Fitting a minibinder to a Streptomyces WXG100 protein

The surface this binder covers is a long, largely hydrophobic face formed by the target's helices, with a tryptophan-bearing loop at one end and charged side chains along its edges. The target is a WXG100 family type VII secretion target from an unclassified Streptomyces, and the binder is a 66-residue miniprotein that meets it with two helices. All structures and outcomes here come from computer prediction, with nothing measured in a laboratory.

Target sequence: MTLSGADLTKLLELSKKFGKDHDTLHSLVTALDSATSGSHDYWTGKFANDFRHEWASLKPSLTKFVTLLHDAQQATKTHHGNIGAATGDH

Starting binder: DSREEELLKLLLELLVVLMDLRDYADDPDDVRKIDAFIRKVKNLLKSGGKSEEEIDAIVAEAQKKQ

Predicted structure:
């Protein structure tokens, strides 16, 4: 596959989307965790219990997705740079 | 209550991000995991009093970015 300047631009745009979603997801995880931290003292009821239960399960997985997005951003940045310099990697 | 409203707003934003992640995924295992998380977030939204129609509208709007 022969890459053009338009293909490299699309690869850079994808890397930026991964970065934006990484930042957004990281901020959401932080905000959700902060909102529930220490809440056992004053926040009770069915929704509160459901949220804390599910959040305990979701948080580790979402944290892994944050890492995967960072890695995807770095990989697409490295691939963009490698294509510009590479000479028969295939 | 203000805390519950804030959490519901954050969950709606999370749902939108999860839809984006689903679109990025090539690996069927990642898609399956993301779908499971979407389901859990939808169930939390319903537990917090969001209607199915509100949730479906947000999902439909997120899918229009395809």
């Amino acid at each position: 596959m022969t890459l053009s300047g338009a293909d490299l631009t699309k690869l850079l745009e994808l890397s930026k989307k991964f970065g934006k979603d990484h930042d957004t997801l990281h901020s959401l995880v932080t905000a959700l965790d902060s909102a529930t931290s220490g809440s056992h003292d004053y926040w009770t009821g069915k929704f509160a219990n459901d949220f804390r239960h599910e959040w305990a399960s979701l948080k580790p997985s979402l944290t892994k997705f944050v890492t995967l997005l960072h890695d995807a951003q770095q990989a697409t940045k490295t691939h963009h740079g490698n294509i510009g310099a590479a000479t028969g990697d295939h | 209550d203000s805390r519950e409203e804030e959490l519901l707003k954050l969950l709606l934003e999370l749902l939108v991000v999860l839809m984006d992640l689903r679109d990025y995924a090539d690996d069927p295992d990642d898609v399956r995991k993301i779908d499971a998380f979407i389901r859990k977030v939808k169930n939390l939204l319903k537990s917090g009093g969001k209607s199915e129609e509100e949730i479906d509208a947000i999902v439909a709007e997120a899918q229009k970015k395809q």

Each mutant is compared with the parent sequence, meaning the best design so far. Replaced residues always belong to the binder.

What does Arg3Lys + Asp20Ser + Lys40Arg do? Arg3 hydrogen-bonds to the backbone of target Ala35 and rests on Tyr42 and Trp43, Asp20 lies near the like-charged target Asp21, and Lys40 meets target Ser57 and Leu58. Predicted affinity is essentially unchanged, so the parent stays. Lys3 loses Tyr42, Ser20 hydrogen-bonds to target Lys17 and Asp21, and Arg40 adds a salt bridge to target Glu54. Attractive new polar contacts need not yield a net gain.

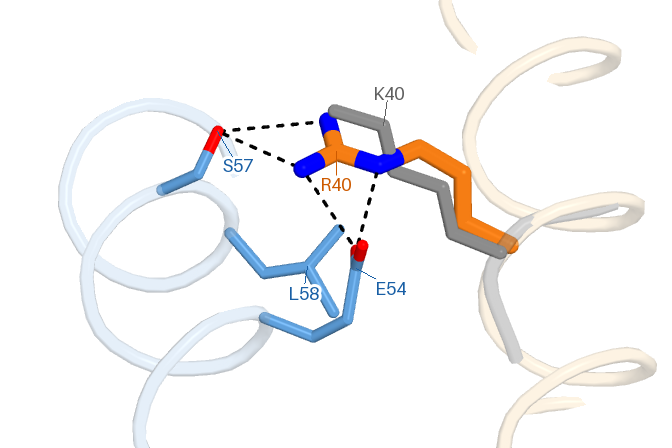
Lys40Arg near target Glu54, Ser57 and Leu58, with the old side chain gray, the new one orange and target residues blue. Only one of the repeated predictions is pictured each time, with dashes for its possible hydrogen bonds; the description keeps to bonds found in a majority of the models.

How does Leu11Thr + Tyr24Arg fare? Leu11 sits against target Phe51, while Tyr24 lies on target Lys17, Phe18, Asp21 and Leu69 and hydrogen-bonds to Asp21. The modelled interaction gets much weaker. Thr11 only grazes target Leu32 and Phe51, and Arg24 offers just a salt bridge to Asp21. Lost nonpolar packing at either site could be responsible.

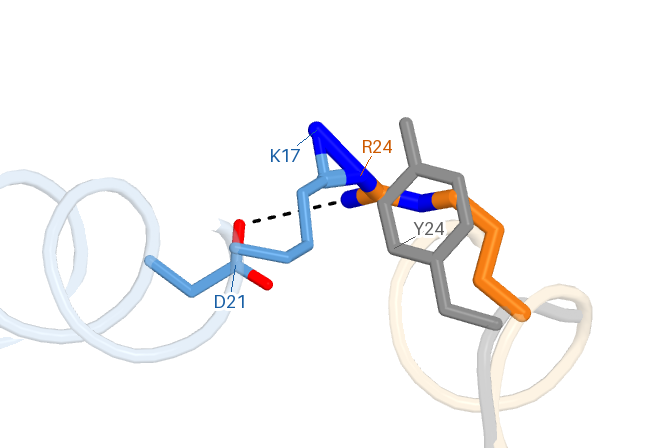
Tyr24Arg near target Lys17 and Asp21, with the old binder laid onto the new pose.

What follows from Gly48Ile, where the glycine scarcely reaches target Phe47? This mutant underperforms in silico. Ile48 contacts target Trp43, but binder Glu4 loses its packing on Trp43 and Phe47, and binder Leu7 leaves target Ala35. The added bulk may displace the first helix from the target's loop.

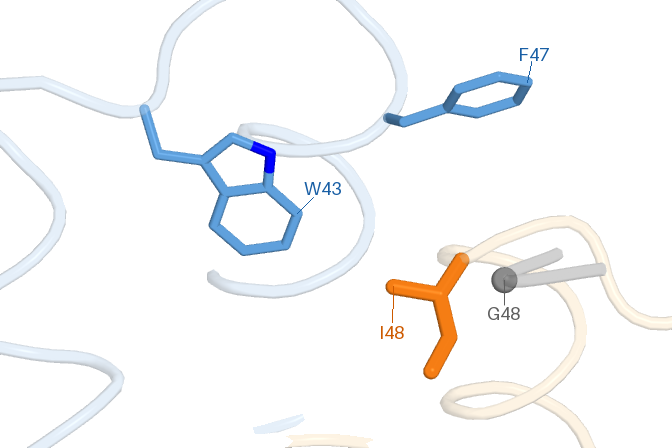
Gly48Ile beside target Trp43 and Phe47.

What about Leu7Tyr + Leu10Ile? Leu7 touches target Ala35, Trp43 and Phe51, and Leu10 covers target Leu28, Ala31 and Leu32. Predicted affinity decreases. Tyr7 trades Phe51 for Phe47, and Ile10 loses Ala31. Both remain able to pack, so a poorer match of shape at one site or both seems likely.

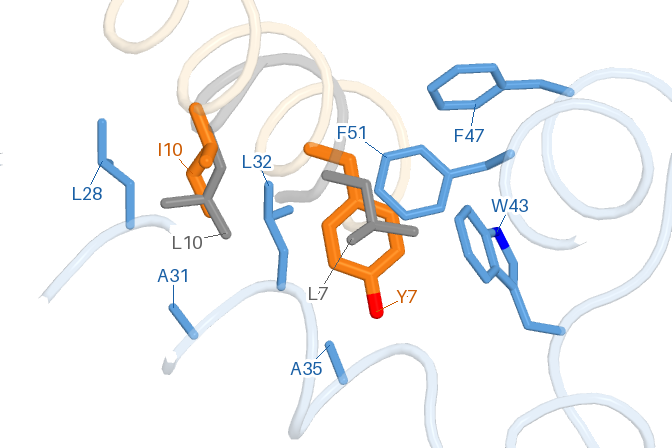
Leu7Tyr + Leu10Ile among target Leu28, Ala31, Leu32, Ala35, Trp43, Phe47 and Phe51.

Does Asp1Ser matter, given that Asp1 has no lasting contact with the target? It is predicted to boost binding, and the mutant becomes the parent sequence. Ser1 has no lasting contact either, so the interface contacts do not explain the gain.

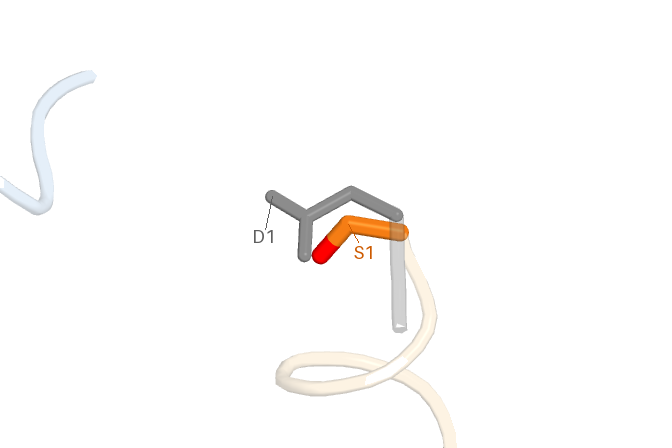
Asp1Ser, with no target residue close enough to be drawn.

How does Leu7Ile + Leu21Ile compare? In this parent, Leu7 leans on target Trp43 and Phe51, and Leu21 on target Phe65 and Leu69. The mutant outperforms in silico and is carried forward. Both isoleucines keep those partners, with Ile7 adding target Thr36 and Phe47 and Ile21 adding target Asp21. Isoleucine branches closer to the backbone than leucine, which may fit these surfaces more snugly, though neither replacement can be credited alone.

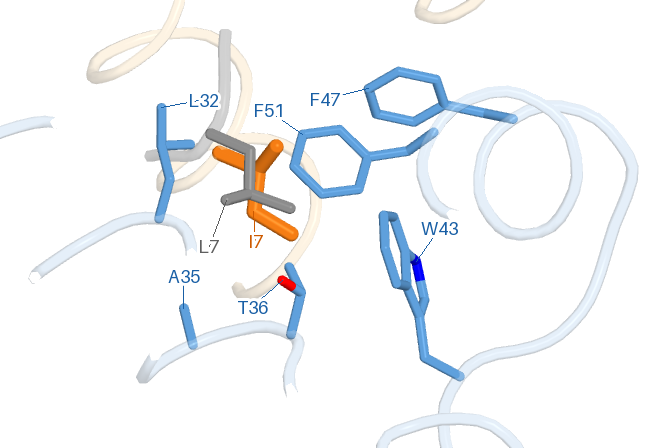
Leu7Ile among target Leu32, Ala35, Thr36, Trp43, Phe47 and Phe51.

What comes of Leu10Phe + Gly48Ser? Leu10 now contacts target Ala31 and Leu32, and Gly48 is only marginally in reach of target Phe47. The result is a poorer predicted binder. Phe10 adds target Leu28 and Ser48 settles against Phe47, while binder Ile7 shifts from target Thr36 to Ala35. As with Ile48, a side chain in place of the glycine may crowd this end, although the phenylalanine could also be at fault.

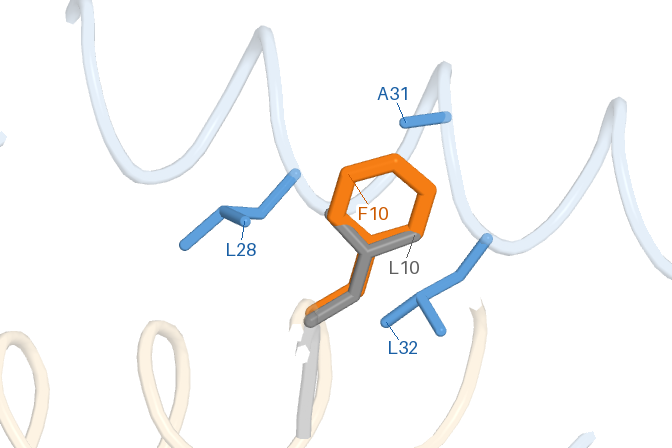
Leu10Phe beside target Leu28, Ala31 and Leu32.

What is the effect of Arg3Lys + Asn43Arg + Ser47Leu? Arg3 engages the backbone of target Ala35 plus Tyr42 and Trp43, Asn43 has no steady partner, and Ser47 hydrogen-bonds to target Asp50. The combination is predicted to diminish binding. Lys3 gives up Tyr42, Arg43 forms a salt bridge with target Glu54, and Leu47 exchanges Asp50 for target Phe47. Binder Glu4 also loses its hydrogen bond to Trp43. The new salt bridge may not make up for the disturbance around the loop.

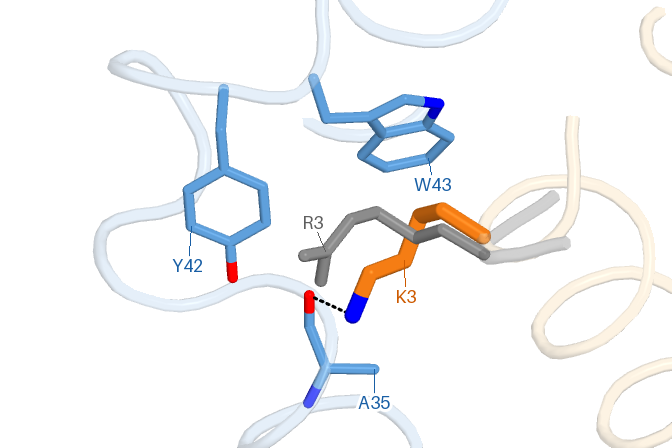
Arg3Lys near target Ala35, Tyr42 and Trp43.

Where does Leu10Phe + Tyr24Ile lead? Leu10 lies on target Ala31 and Leu32, and Tyr24 spans target Lys17, Phe18 and Asp21. Predicted affinity decreases sharply. Phe10 again reaches target Leu28, but Ile24 retains only Phe18 and cannot hydrogen-bond to Asp21. Both mutants lacking Tyr24 suffer large predicted losses, which suggests that its ring and hydroxyl matter, though each carries another replacement.

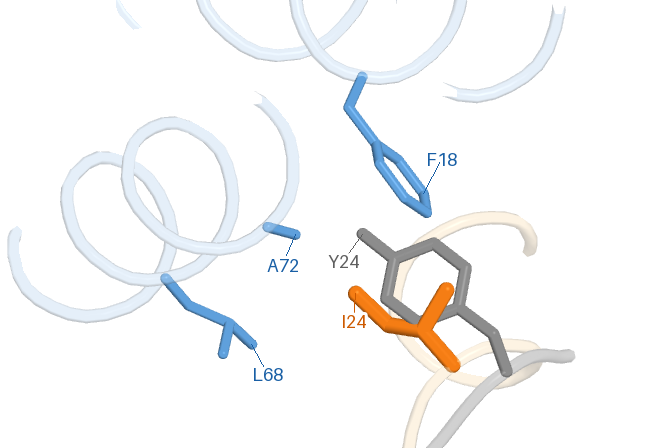
Tyr24Ile near target Phe18, Leu68 and Ala72, with the old binder laid onto the new pose.

What happens with Lys40Tyr? In this parent, Lys40 lies along target Glu54 and Leu58 and makes a salt bridge with Glu54. The modelled interaction gets weaker. Tyr40 keeps only Leu58. Since arginine was tolerated here in an earlier mutant, the site probably prefers a long, flexible, positive side chain beside the target's glutamate.

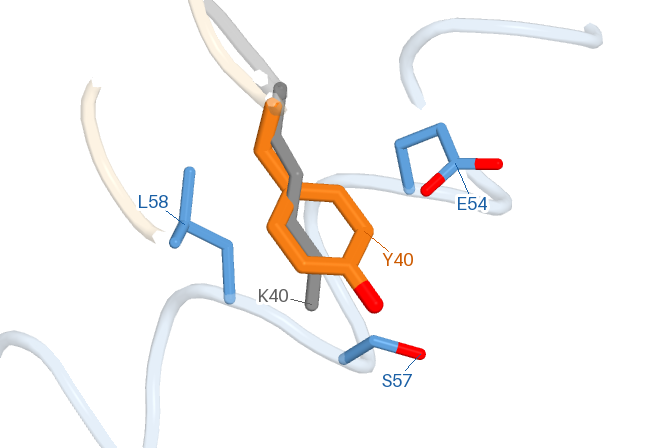
Lys40Tyr beside target Glu54, Ser57 and Leu58.

How does Val17Leu perform, where the valine contacts target Asp21 and Thr24? Predicted affinity holds about level, and the parent is kept. Leu17 extends to target Leu25, while binder Leu14 moves from target Leu62 to Leu28. The packing seems to be redistributed without being improved.

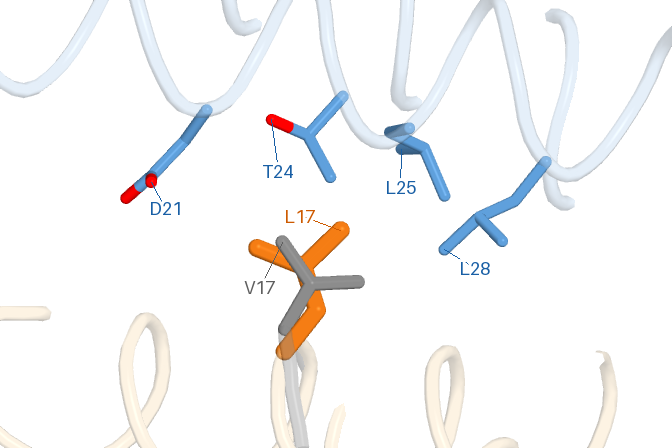
Val17Leu near target Asp21, Thr24, Leu25 and Leu28.

What does Arg3Val + Glu4Ile + Ile7Ala bring? All three original residues touch target Trp43. Arg3 also meets Ala35 and Tyr42, Glu4 meets Phe47 and hydrogen-bonds to Trp43, and Ile7 reaches Thr36, Phe47 and Phe51. This mutant is a far poorer predicted binder. Val3 keeps only Trp43, Ile4 packs without the hydrogen bond, and Ala7 loses Thr36 and Phe47. Shrinking residues 3 and 7 plausibly leaves this end underfilled, but the effects cannot be separated.

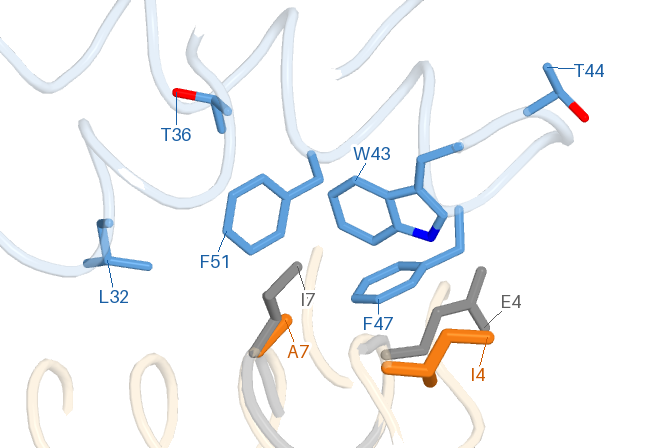
Ile7Ala and Glu4Ile among target Leu32, Thr36, Trp43, Thr44, Phe47 and Phe51.

Does Ala25Ile change anything, at a loop position with no steady target contact? The mutant performs much like its parent in silico and is not adopted. Ile25 just brushes target Phe18, and binder Tyr24 gains a hydrogen bond to the backbone of target Lys17. These additions are apparently too peripheral to count.

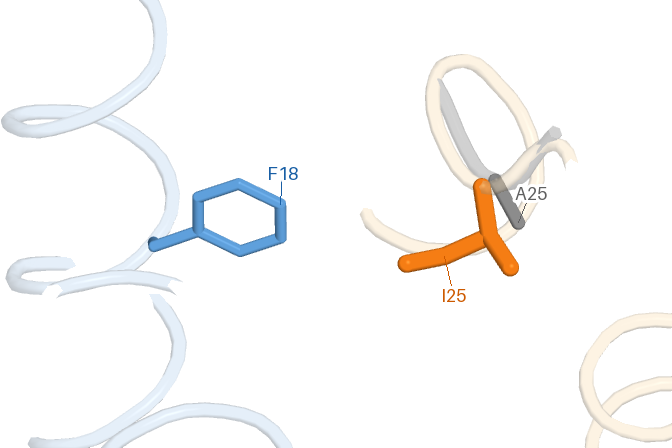
Ala25Ile near target Phe18.

How does Ile7Tyr + Leu8Ser + Leu10Phe turn out? Ile7 contacts target Thr36, Trp43, Phe47 and Phe51, Leu8 rests on Phe47, and Leu10 on target Ala31 and Leu32. The modelled interaction becomes far weaker. Tyr7 packs widely and hydrogen-bonds to the backbone of target Ala35 and Thr36, but Ser8 hardly reaches Phe47 and Phe10 keeps only Leu32. Bulky rings may hold the helix away from its usual seat while the serine removes hydrophobic support.

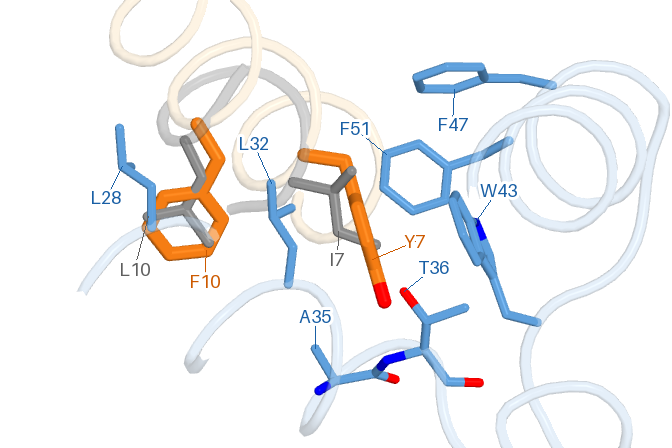
Ile7Tyr and Leu10Phe among target Leu28, Leu32, Ala35, Thr36, Trp43, Phe47 and Phe51.

What results from Glu4Leu + Phe37Met + Ser47Leu? Glu4 hydrogen-bonds to target Trp43 and lies against it and Phe47, Phe37 covers target Ser61, Leu62 and Phe65, and Ser47 hydrogen-bonds to target Asp50. Predicted affinity increases, making this the new parent sequence. Leu4 rests on Trp43, Met37 adds target Leu58 to the phenylalanine's partners, and Leu47 lies against Asp50 and target Phe51. Nonpolar packing, perhaps helped by methionine's flexibility, seems to outweigh the lost hydrogen bonds. Ser47Leu also appeared in a mutant that underperformed, so the credit belongs to the combination.

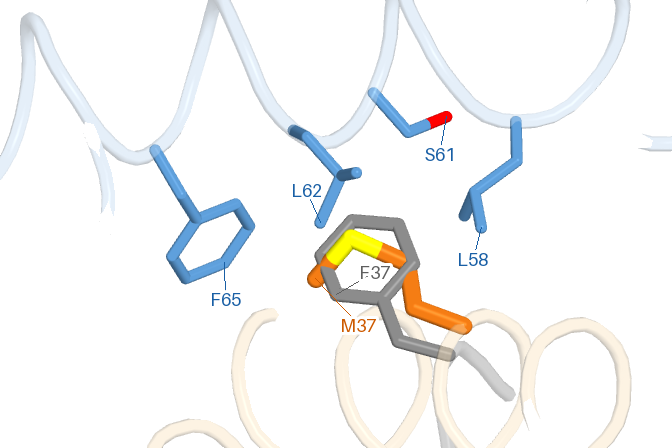
Phe37Met against target Leu58, Ser61, Leu62 and Phe65.

What does Ala25Ile do in this parent, where the alanine still has no steady partner? Predicted binding stays about the same, and the alanine remains. Ile25 now packs properly on target Phe18, but binder Asp30 loses target Phe65. Extra bulk in this loop again seems to offer no net benefit.

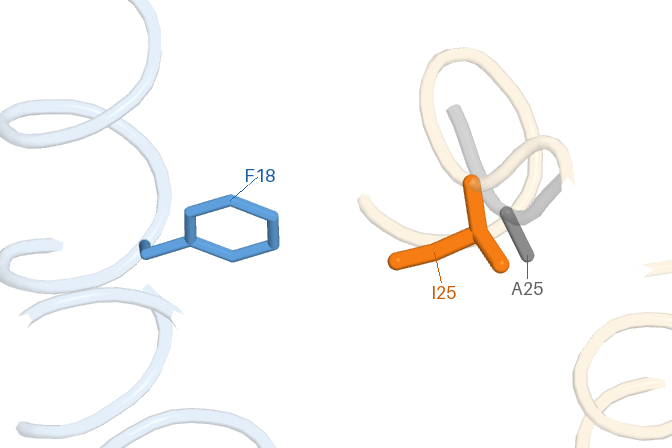
Ala25Ile beside target Phe18.

How about Arg3Lys + Asn43Arg? Here Arg3 rests on target Tyr42, and Asn43 barely reaches target Glu54. The modelled interaction is little changed, so the parent stands. Lys3 keeps Tyr42, and Arg43 forms a salt bridge with Glu54 as binder Lys40 loses its packing there. The two positive side chains may simply be sharing one partner.

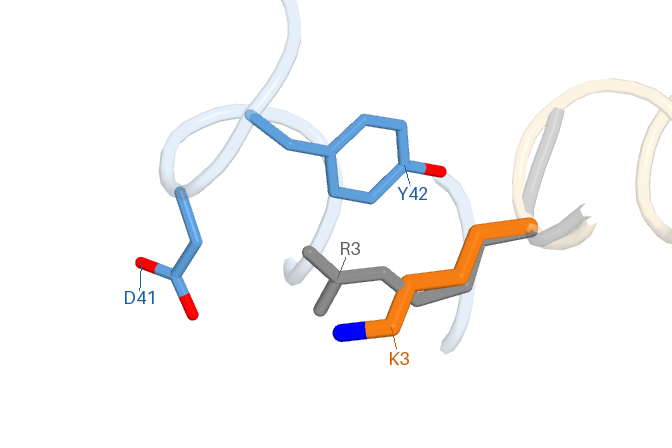
Arg3Lys near target Asp41 and Tyr42.

Does Glu13Gln make a difference, with Glu13 lying on target Leu28? The two designs are comparable in silico, and the glutamate stays. Gln13 makes the same contact, suggesting that the side chain's carbon stretch matters more here than its charge.

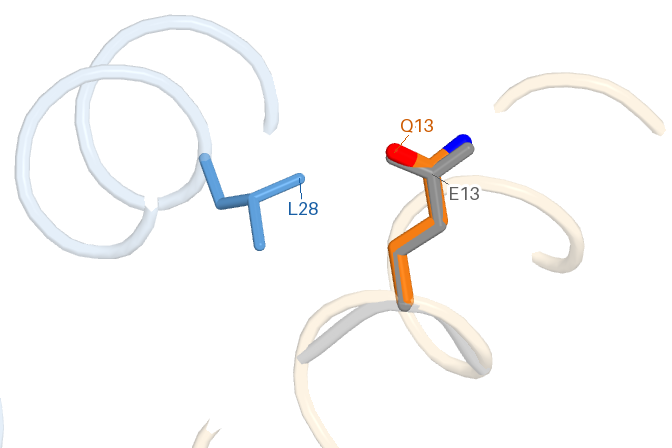
Glu13Gln beside target Leu28.

What does Val17Leu do in this background, where the valine still meets target Asp21 and Thr24? Predicted affinity hardly moves, and the parent is retained. Leu17 again adds target Leu25, while binder Asp30 loses target Phe65 and binder Lys40 loses target Glu54. The site appears to accept either aliphatic residue.

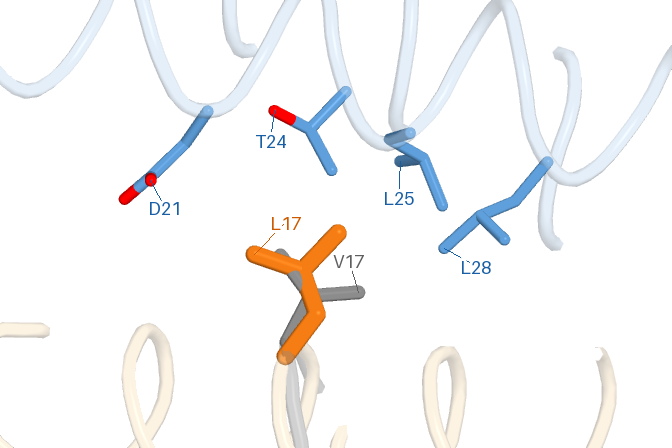
Val17Leu among target Asp21, Thr24, Leu25 and Leu28.

The best design overall carries Asp1Ser + Glu4Leu + Leu7Ile + Leu21Ile + Phe37Met + Ser47Leu. It is a far better predicted binder than the starting design, and its interface is modelled with confidence.

Final binder: SSRLEEILKLLLELLVVLMDIRDYADDPDDVRKIDAMIRKVKNLLKLGGKSEEEIDAIVAEAQKKQ

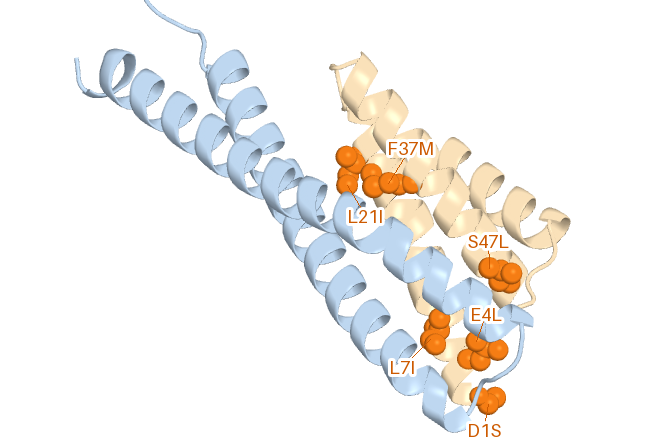
The whole final complex, with the target pale blue, the binder pale orange and the side chains that differ from the start shown as orange spheres.

The predictions favor a continuous strip of medium-sized nonpolar side chains against this target. On the binder's first helix, Leu4 meets target Trp43, Ile7 meets Ala35 and Phe51, and Leu10, Leu11, Leu14 and Leu18 together cover Leu28, Ala31, Leu32, Phe51 and Leu62. Binder Ile21 then reaches target Leu69. On the second helix, Ile34 and Met37 cover the patch from target Leu58 to Phe65, while Leu44 and Leu47 close around target Phe51.

At the edges, the models favor tyrosine at binder position 24, stacked against target Lys17 and Phe18 and hydrogen-bonded to Asp21, and lysine or arginine at position 40 near target Glu54. Serine is preferred to aspartate at position 1 for reasons the contacts do not reveal. Conservative replacements at binder positions 3, 13 and 17, or isoleucine at 25, make little predicted difference.

The predictions argue against isoleucine in place of Gly48 and tyrosine in place of Lys40. With less certainty, because these replacements come in groups, they also disfavor losing Tyr24, aromatic rings at binder positions 7 and 10, and small or polar residues at 7, 8 and 11. Well-fitted hydrophobic packing appears to serve this target better than added bulk or extra salt bridges.